# A minibinder against a Digenea TPR_REGION domain-containing protein

The binder covered a surface made of helices and loops, where hydrophobic side chains lay among charged ones. That surface belonged to a TPR_REGION domain-containing protein from Digenea, possibly a single domain of it. All structures and binding effects here were computed, and none was measured in a laboratory.

Target sequence: RAAFYQNRAAAKENQRQYESAIEDCSLALSLTPHYLKALNRRAHLYEKLKKWDECLLDMTACCIFEKFKNADNIVFMDQVLKTIGQLKAQEERSKLLHELPSASFIRNYLR

Starting binder, a helical design of 73 residues: MSFKEYEKELKELIEDGGKDKEKARDLLYQVLGSLKVIRKVVEDEEEGEEISEQIDELFELAVELAEKIEEQQ

The two are predicted to dock like this:
Amino acid sequence: RAAFYQNRAAAKENQRQYESAIEDCSLALSLTPHYLKALNRRAHLYEKLKKWDECLLDMTACCIFEKFKNADNIVFMDQVLKTIGQLKAQEERSKLLHELPSASFIRNYLR
Amino acid sequence: MSFKEYEKELKELIEDGGKDKEKARDLLYQVLGSLKVIRKVVEDEEEGEEISEQIDELFELAVELAEKIEEQQ
């Protein structure tokens, strides 16, 4: 049952076994793909591990399934989104030493 | 939400003619990094169409800002 795995993930999270808790959240989601509790938990576990891409994917899914009616989750999603953007900007700055992305580069980047 | 904040900042830089190139560079890379990640959610979720429309709007603004800066060279 999905609830069993979500509950076991909660116990593992309390014991700071974050990667094992993520595995249980993933098992719960394999049984119930729209399981908000498991998605929410896995997003915060990814945050603890600083896996920001995975965190954003899960929290954005939560917001979509909640039809953007949960303000706390929207705020969290926005914070993670900004973190990812800031890390990307810093990474690109160090590679290219202040080059601006061209319109052509932007058009190709998101394809 | 961050999409509205990005939209506002992009429009402000476009209206100012892209004169603050340092801020424009940072904002463009922030937007690109964020949009690349969140586009994966849209592709993987059936109900992601609303976000896809917001992504398209931000993409067009980012291209517009980059074009404005290129005109100043």

Each step mutated the incumbent, the best design up to that point, and was compared with it. Residues belong to the binder unless marked as the target's.

## Step 1: D26R

D26R was predicted to destabilize the complex. D26, in helix 2, had formed a salt bridge with target R93, and the mutant had no reliable pose. Arginine probably turned that attraction into repulsion, and the mutation was dropped.

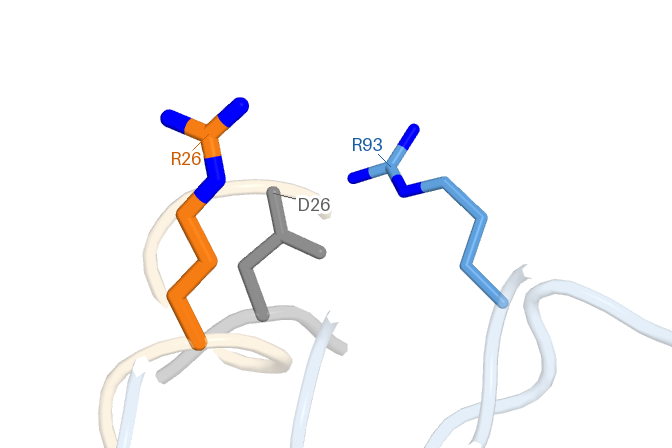
D26R beside target R93, with the old side chain gray, the new one orange and target residues blue. Each close-up shows one of several predicted models, with close polar atoms joined by dashes; some don't hold up in repeat predictions, and the text doesn't count them.

## Step 2: F3Y and D26E

Together, F3Y and D26E left predicted affinity about unchanged, and neither was kept. F3, in the N-terminal loop, had rested on target L81, while D26 paired with target R93. The mutations preserved the ring and the negative charge, respectively, but the pose was too uncertain to show whether either contact survived.

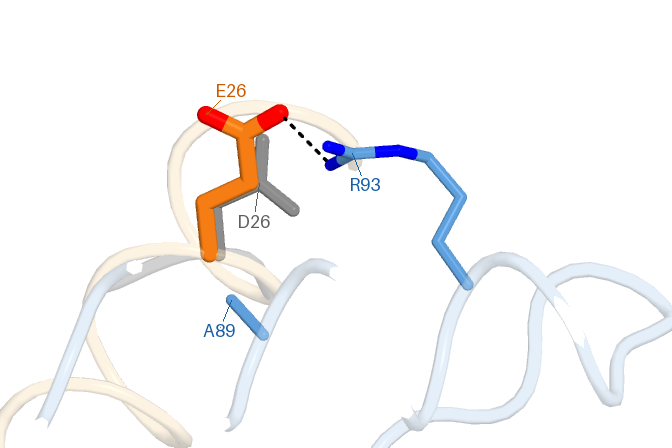
D26E with target A89 and R93.

## Step 3: Q30K

Q30K made little difference to predicted stability. In helix 2, glutamine had lain against target G85 and Q86, and lysine also reached target A89. The extra reach brought no evident benefit, so Q30 stayed.

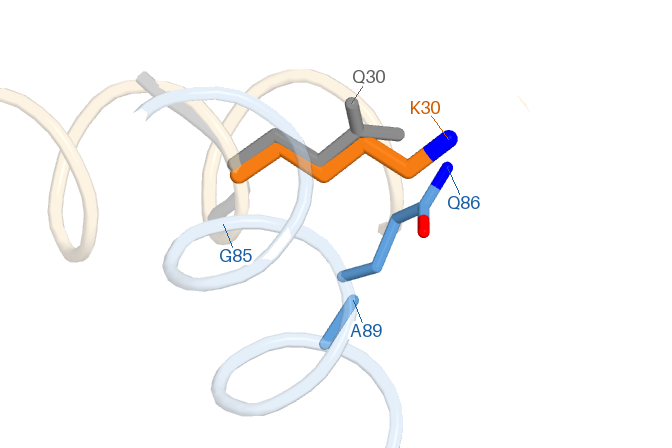
Q30K with target G85, Q86 and A89.

## Step 4: D26L and K40Q

The combination of D26L and K40Q was expected to reduce affinity and was set aside. Leucine could not replace the salt bridge to target R93, whereas K40, in helix 2, had only grazed target L57. The lost acid was the likelier cause, but the paired mutations and an unreliable pose left this open.

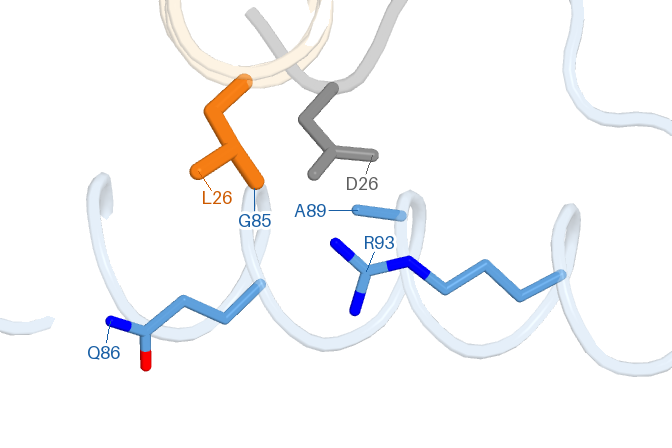
D26L with target G85, Q86, A89 and R93.

## Step 5: E70A

With E70A, predicted affinity held about level, and the incumbent remained. E70, in helix 3, had hydrogen-bonded to the backbone of target A103, while alanine made no lasting contact. That bond apparently contributed little.

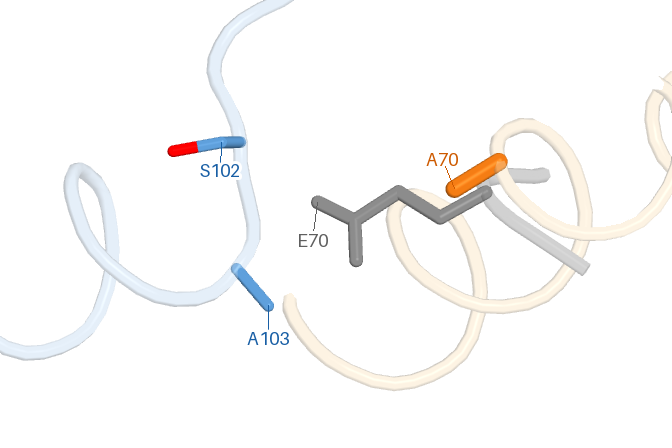
E70A with target S102 and A103.

## Step 6: E50M

E50M had no clear effect on predicted stability and was not retained. Neither side chain at this helix 3 position touched the target consistently. Elsewhere, R39 came near the similarly charged target R111, with no apparent net cost.

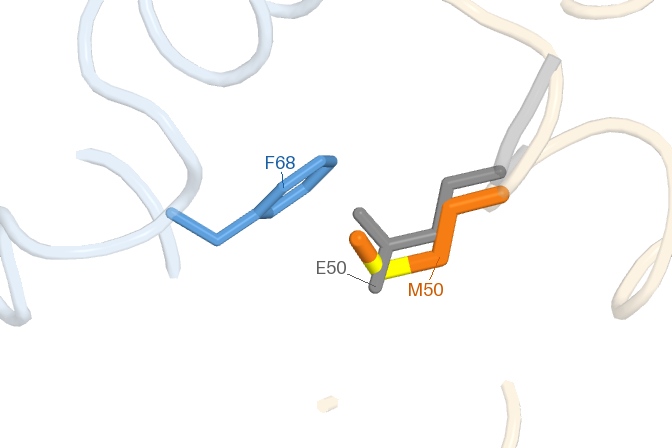
E50M with target F68.

## Step 7: V37H

V37H was expected to reduce affinity. From helix 2, valine had nestled against target D53, L56 and I84, and the mutant could not be placed with confidence. Histidine, larger and more polar, may have fitted poorly there, so V37 stayed.

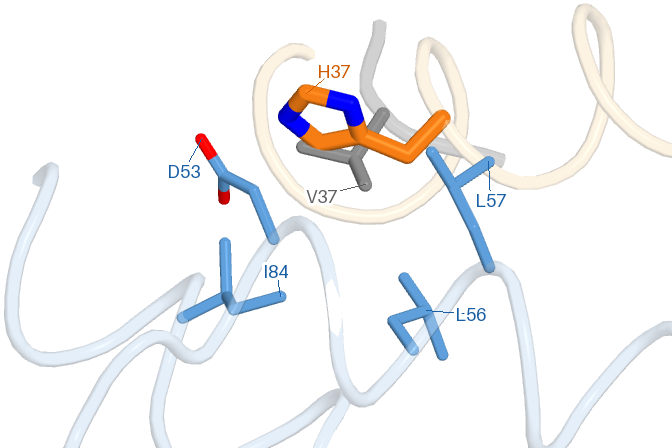
V37H with target D53, L56, L57 and I84.

## Step 8: M1H

A less stable complex was predicted for M1H, which was discarded. The N-terminal methionine had leaned on target I74. Its flexible, nonpolar chain may have suited that neighbor better than histidine, though the mutant gave no dependable pose to confirm this.

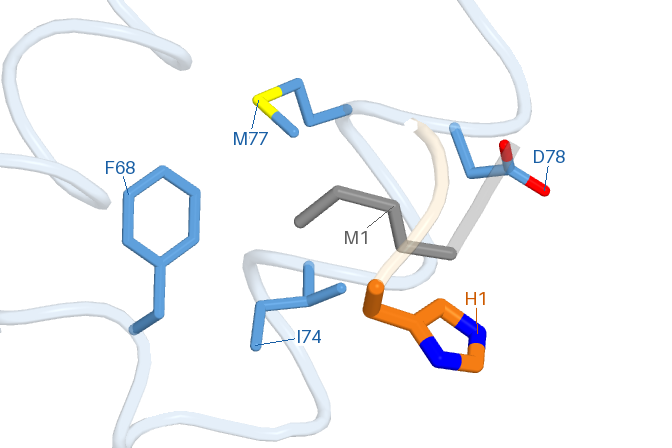
M1H with target F68, I74, M77 and D78.

## Step 9: K21R

Predicted affinity barely moved with K21R, and lysine was kept. Both of these long, basic side chains reached from helix 2 to target L100, so the swap offered little new chemistry.

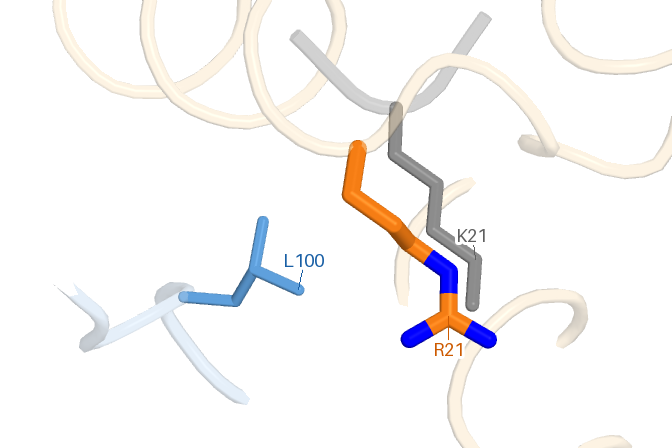
K21R with target L100.

## Step 10: E5D

E5D was predicted to stabilize the complex and became the incumbent. The shorter acid in helix 1 kept the salt bridge to target K82, which S2 now also touched. R25 no longer sat near the positive target R93, although I38 lost contact with target L56. Less repulsion or a less mobile salt bridge may have explained the gain.

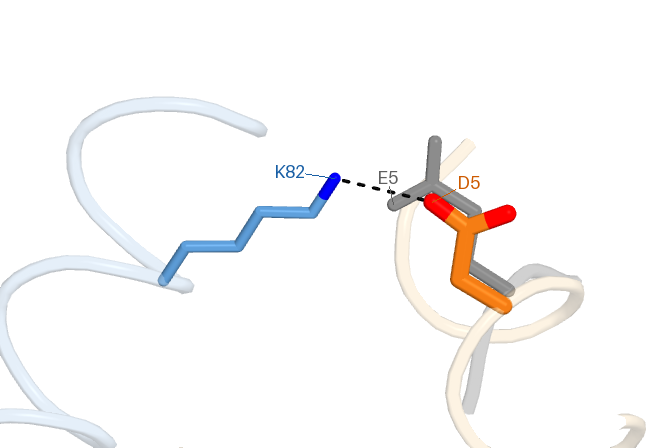
E5D with target K82.

## Step 11: E45F

E45F was expected to enhance affinity greatly and was carried forward. In the incumbent, this glutamate in the loop between helices 2 and 3 had no stable contact with the target. Phenylalanine settled against target A61, I64 and F65, probably burying a hydrophobic patch that a charged side chain served poorly. I38 also picked up target L56 and L81, while F59 lost target I106.

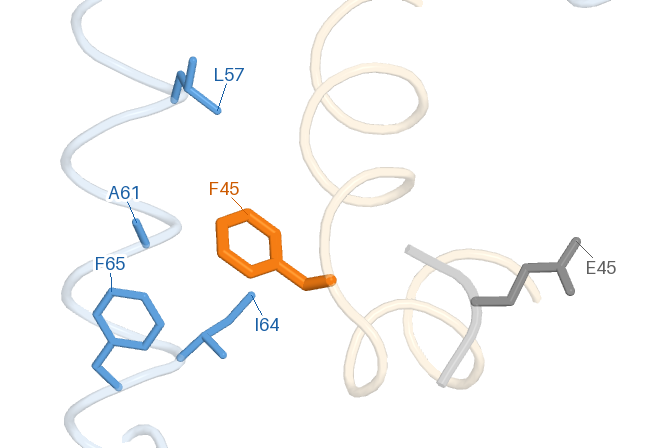
E45F with target L57, A61, I64 and F65, the old binder laid onto the new pose.

## Step 12: L32F

L32F was predicted to destabilize the complex severely and was rejected. Leucine, in helix 2, had fitted among target P101, F105, I106 and Y109, but phenylalanine retained only F105 and Y109. S34 lost its hydrogen bonds to the backbone of target L81 and G85, and R25 left target E99. These wider losses suggested that the rigid ring had shifted the helix.

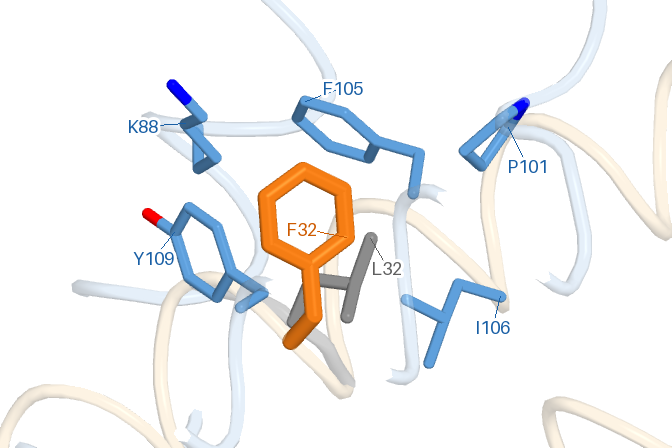
L32F with target K88, P101, F105, I106 and Y109.

## Step 13: V37Y

A large reduction in affinity was expected from V37Y, so the incumbent stood. No trustworthy pose emerged when tyrosine replaced the valine facing target D53, L56 and I84. Together with V37H, this suggested a site with little room for a bulky ring bearing polar atoms.

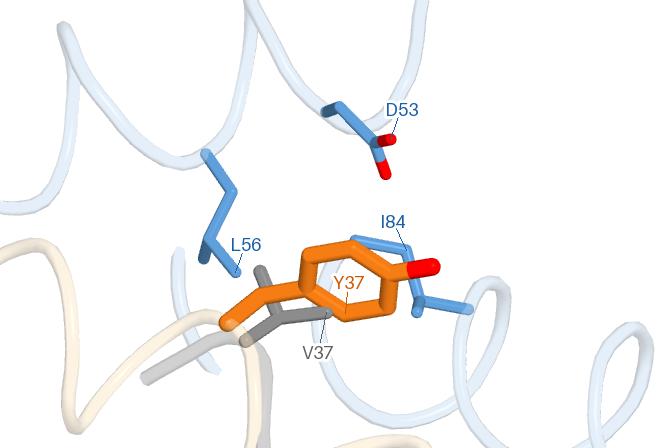
V37Y with target D53, L56 and I84.

## Step 14: V63R

V63R was predicted to destabilize the complex and went no further. Valine, in helix 3, had packed against target I106 and R107. Arginine touched target A103 instead and brought its charge near target R107, probably trading hydrophobic contact for repulsion. E70 gained target S102, but R25 and S34 lost the same contacts as with L32F.

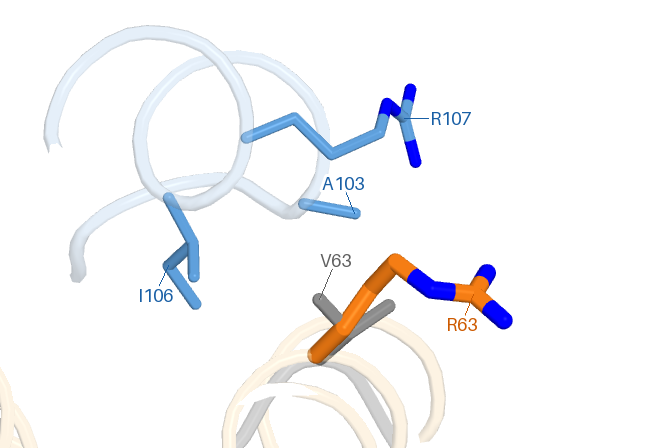
V63R with target A103, I106 and R107.

## Step 15: F3D

F3D was expected to reduce affinity and was not adopted. The ring had covered target L81, whereas aspartate only brushed it and the acidic target D78. S2 also lost target K82. New contacts from R25 to target R93 and from F59 to target I106 apparently did not make up for the missing hydrophobic cover.

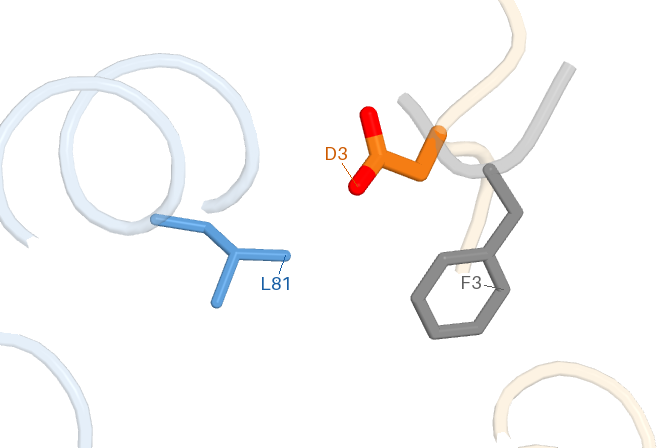
F3D with target L81.

## Step 16: S2I

S2I was expected to enhance affinity and became the incumbent. In the N-terminal loop, serine had touched target D78 and K82, with a backbone hydrogen bond to the former. Isoleucine lay against target M77 instead, a plausible hydrophobic match. The F3 backbone took over the bond to target D78, while Y6 contacted target K82 and E9 formed a salt bridge with it. This rearrangement may have contributed too, although R25, L32 and V37 lost packing against target H98, P101 and L56, respectively.

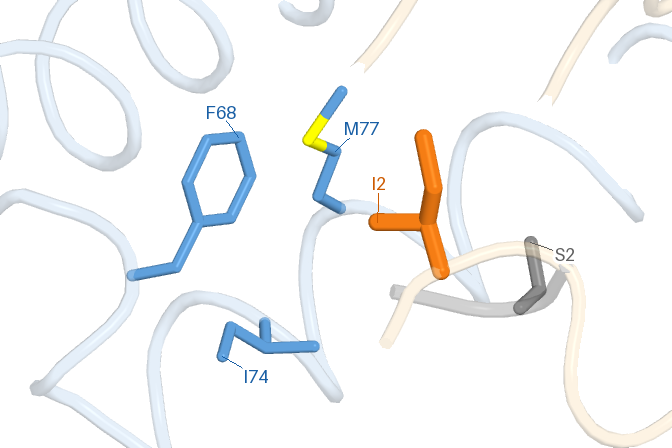
S2I with target F68, I74 and M77, the old binder laid onto the new pose.

## Step 17: Y6F and F59K

Y6F and F59K were jointly predicted to stabilize the complex, and both were kept. In helix 1, tyrosine had touched target K82, and the less polar phenylalanine also covered target L81. In helix 3, F59 had packed against target I106, R107 and L110, while lysine hydrogen-bonded to the backbone of target R107 and Y109, despite the nearby positive target R111. Among other shifts, I2 gained target L81 and L35 loosened from target L110. Neither mutation was tested alone, so the gain could not be assigned to either.

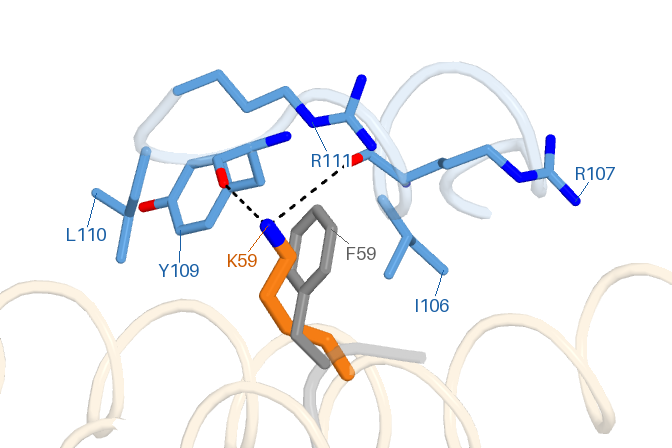
F59K with target I106, R107, Y109, L110 and R111.

## Step 18: L35V

L35V left predicted stability essentially as it was, and leucine remained. Valine, in helix 2, packed against target L110, which leucine had only skimmed. L32 and K59 also gained that contact, but K36 lost it and K59 gave up its hydrogen bonds to the target backbone. These changes may have cancelled out.

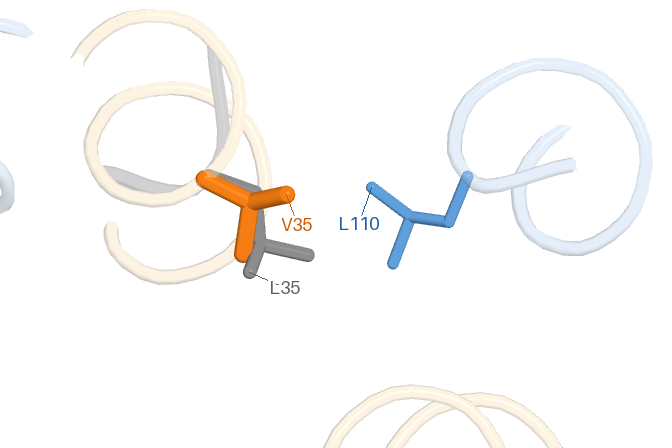
L35V with target L110.

## The final design

The best design came from step 17 and carried S2I, E5D, Y6F, E45F and F59K. Its interface was modelled with confidence, and its predicted affinity was far higher than that of the starting binder.

Final sequence: MIFKDFEKELKELIEDGGKDKEKARDLLYQVLGSLKVIRKVVEDFEEGEEISEQIDELKELAVELAEKIEEQQ

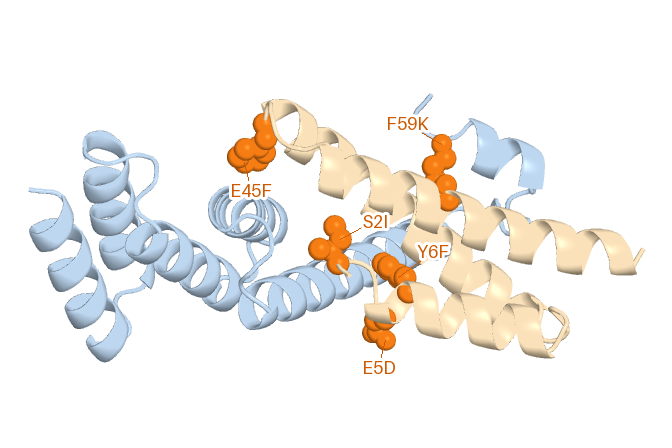
The final complex, with the target pale blue, the binder pale orange and the side chains that differ from the start shown as orange spheres.

## What the target wanted from a binder

The predictions favored an aromatic side chain at position 45, against target L57, T60, A61 and I64, and hydrophobic cover of target M77 and L81 from I2 and F3. F6 joined that cover, though it was tested only together with K59, which bonded to the target backbone. Along helices 2 and 3, they favored aliphatic residues of modest size: L32 among target P101, F105, I106 and Y109, V37 against target I84, and V63 against target I106.

They also favored an acid at position 26, facing target R93, and aspartate over glutamate at position 5, near target K82, although E9 held that salt bridge in the final model. Positions 21, 30, 35, 50 and 70 tolerated the substitutions tried. The predictions argued against rings at 32 and 37, arginine at 26 and 63, aspartate at 3 and histidine at 1.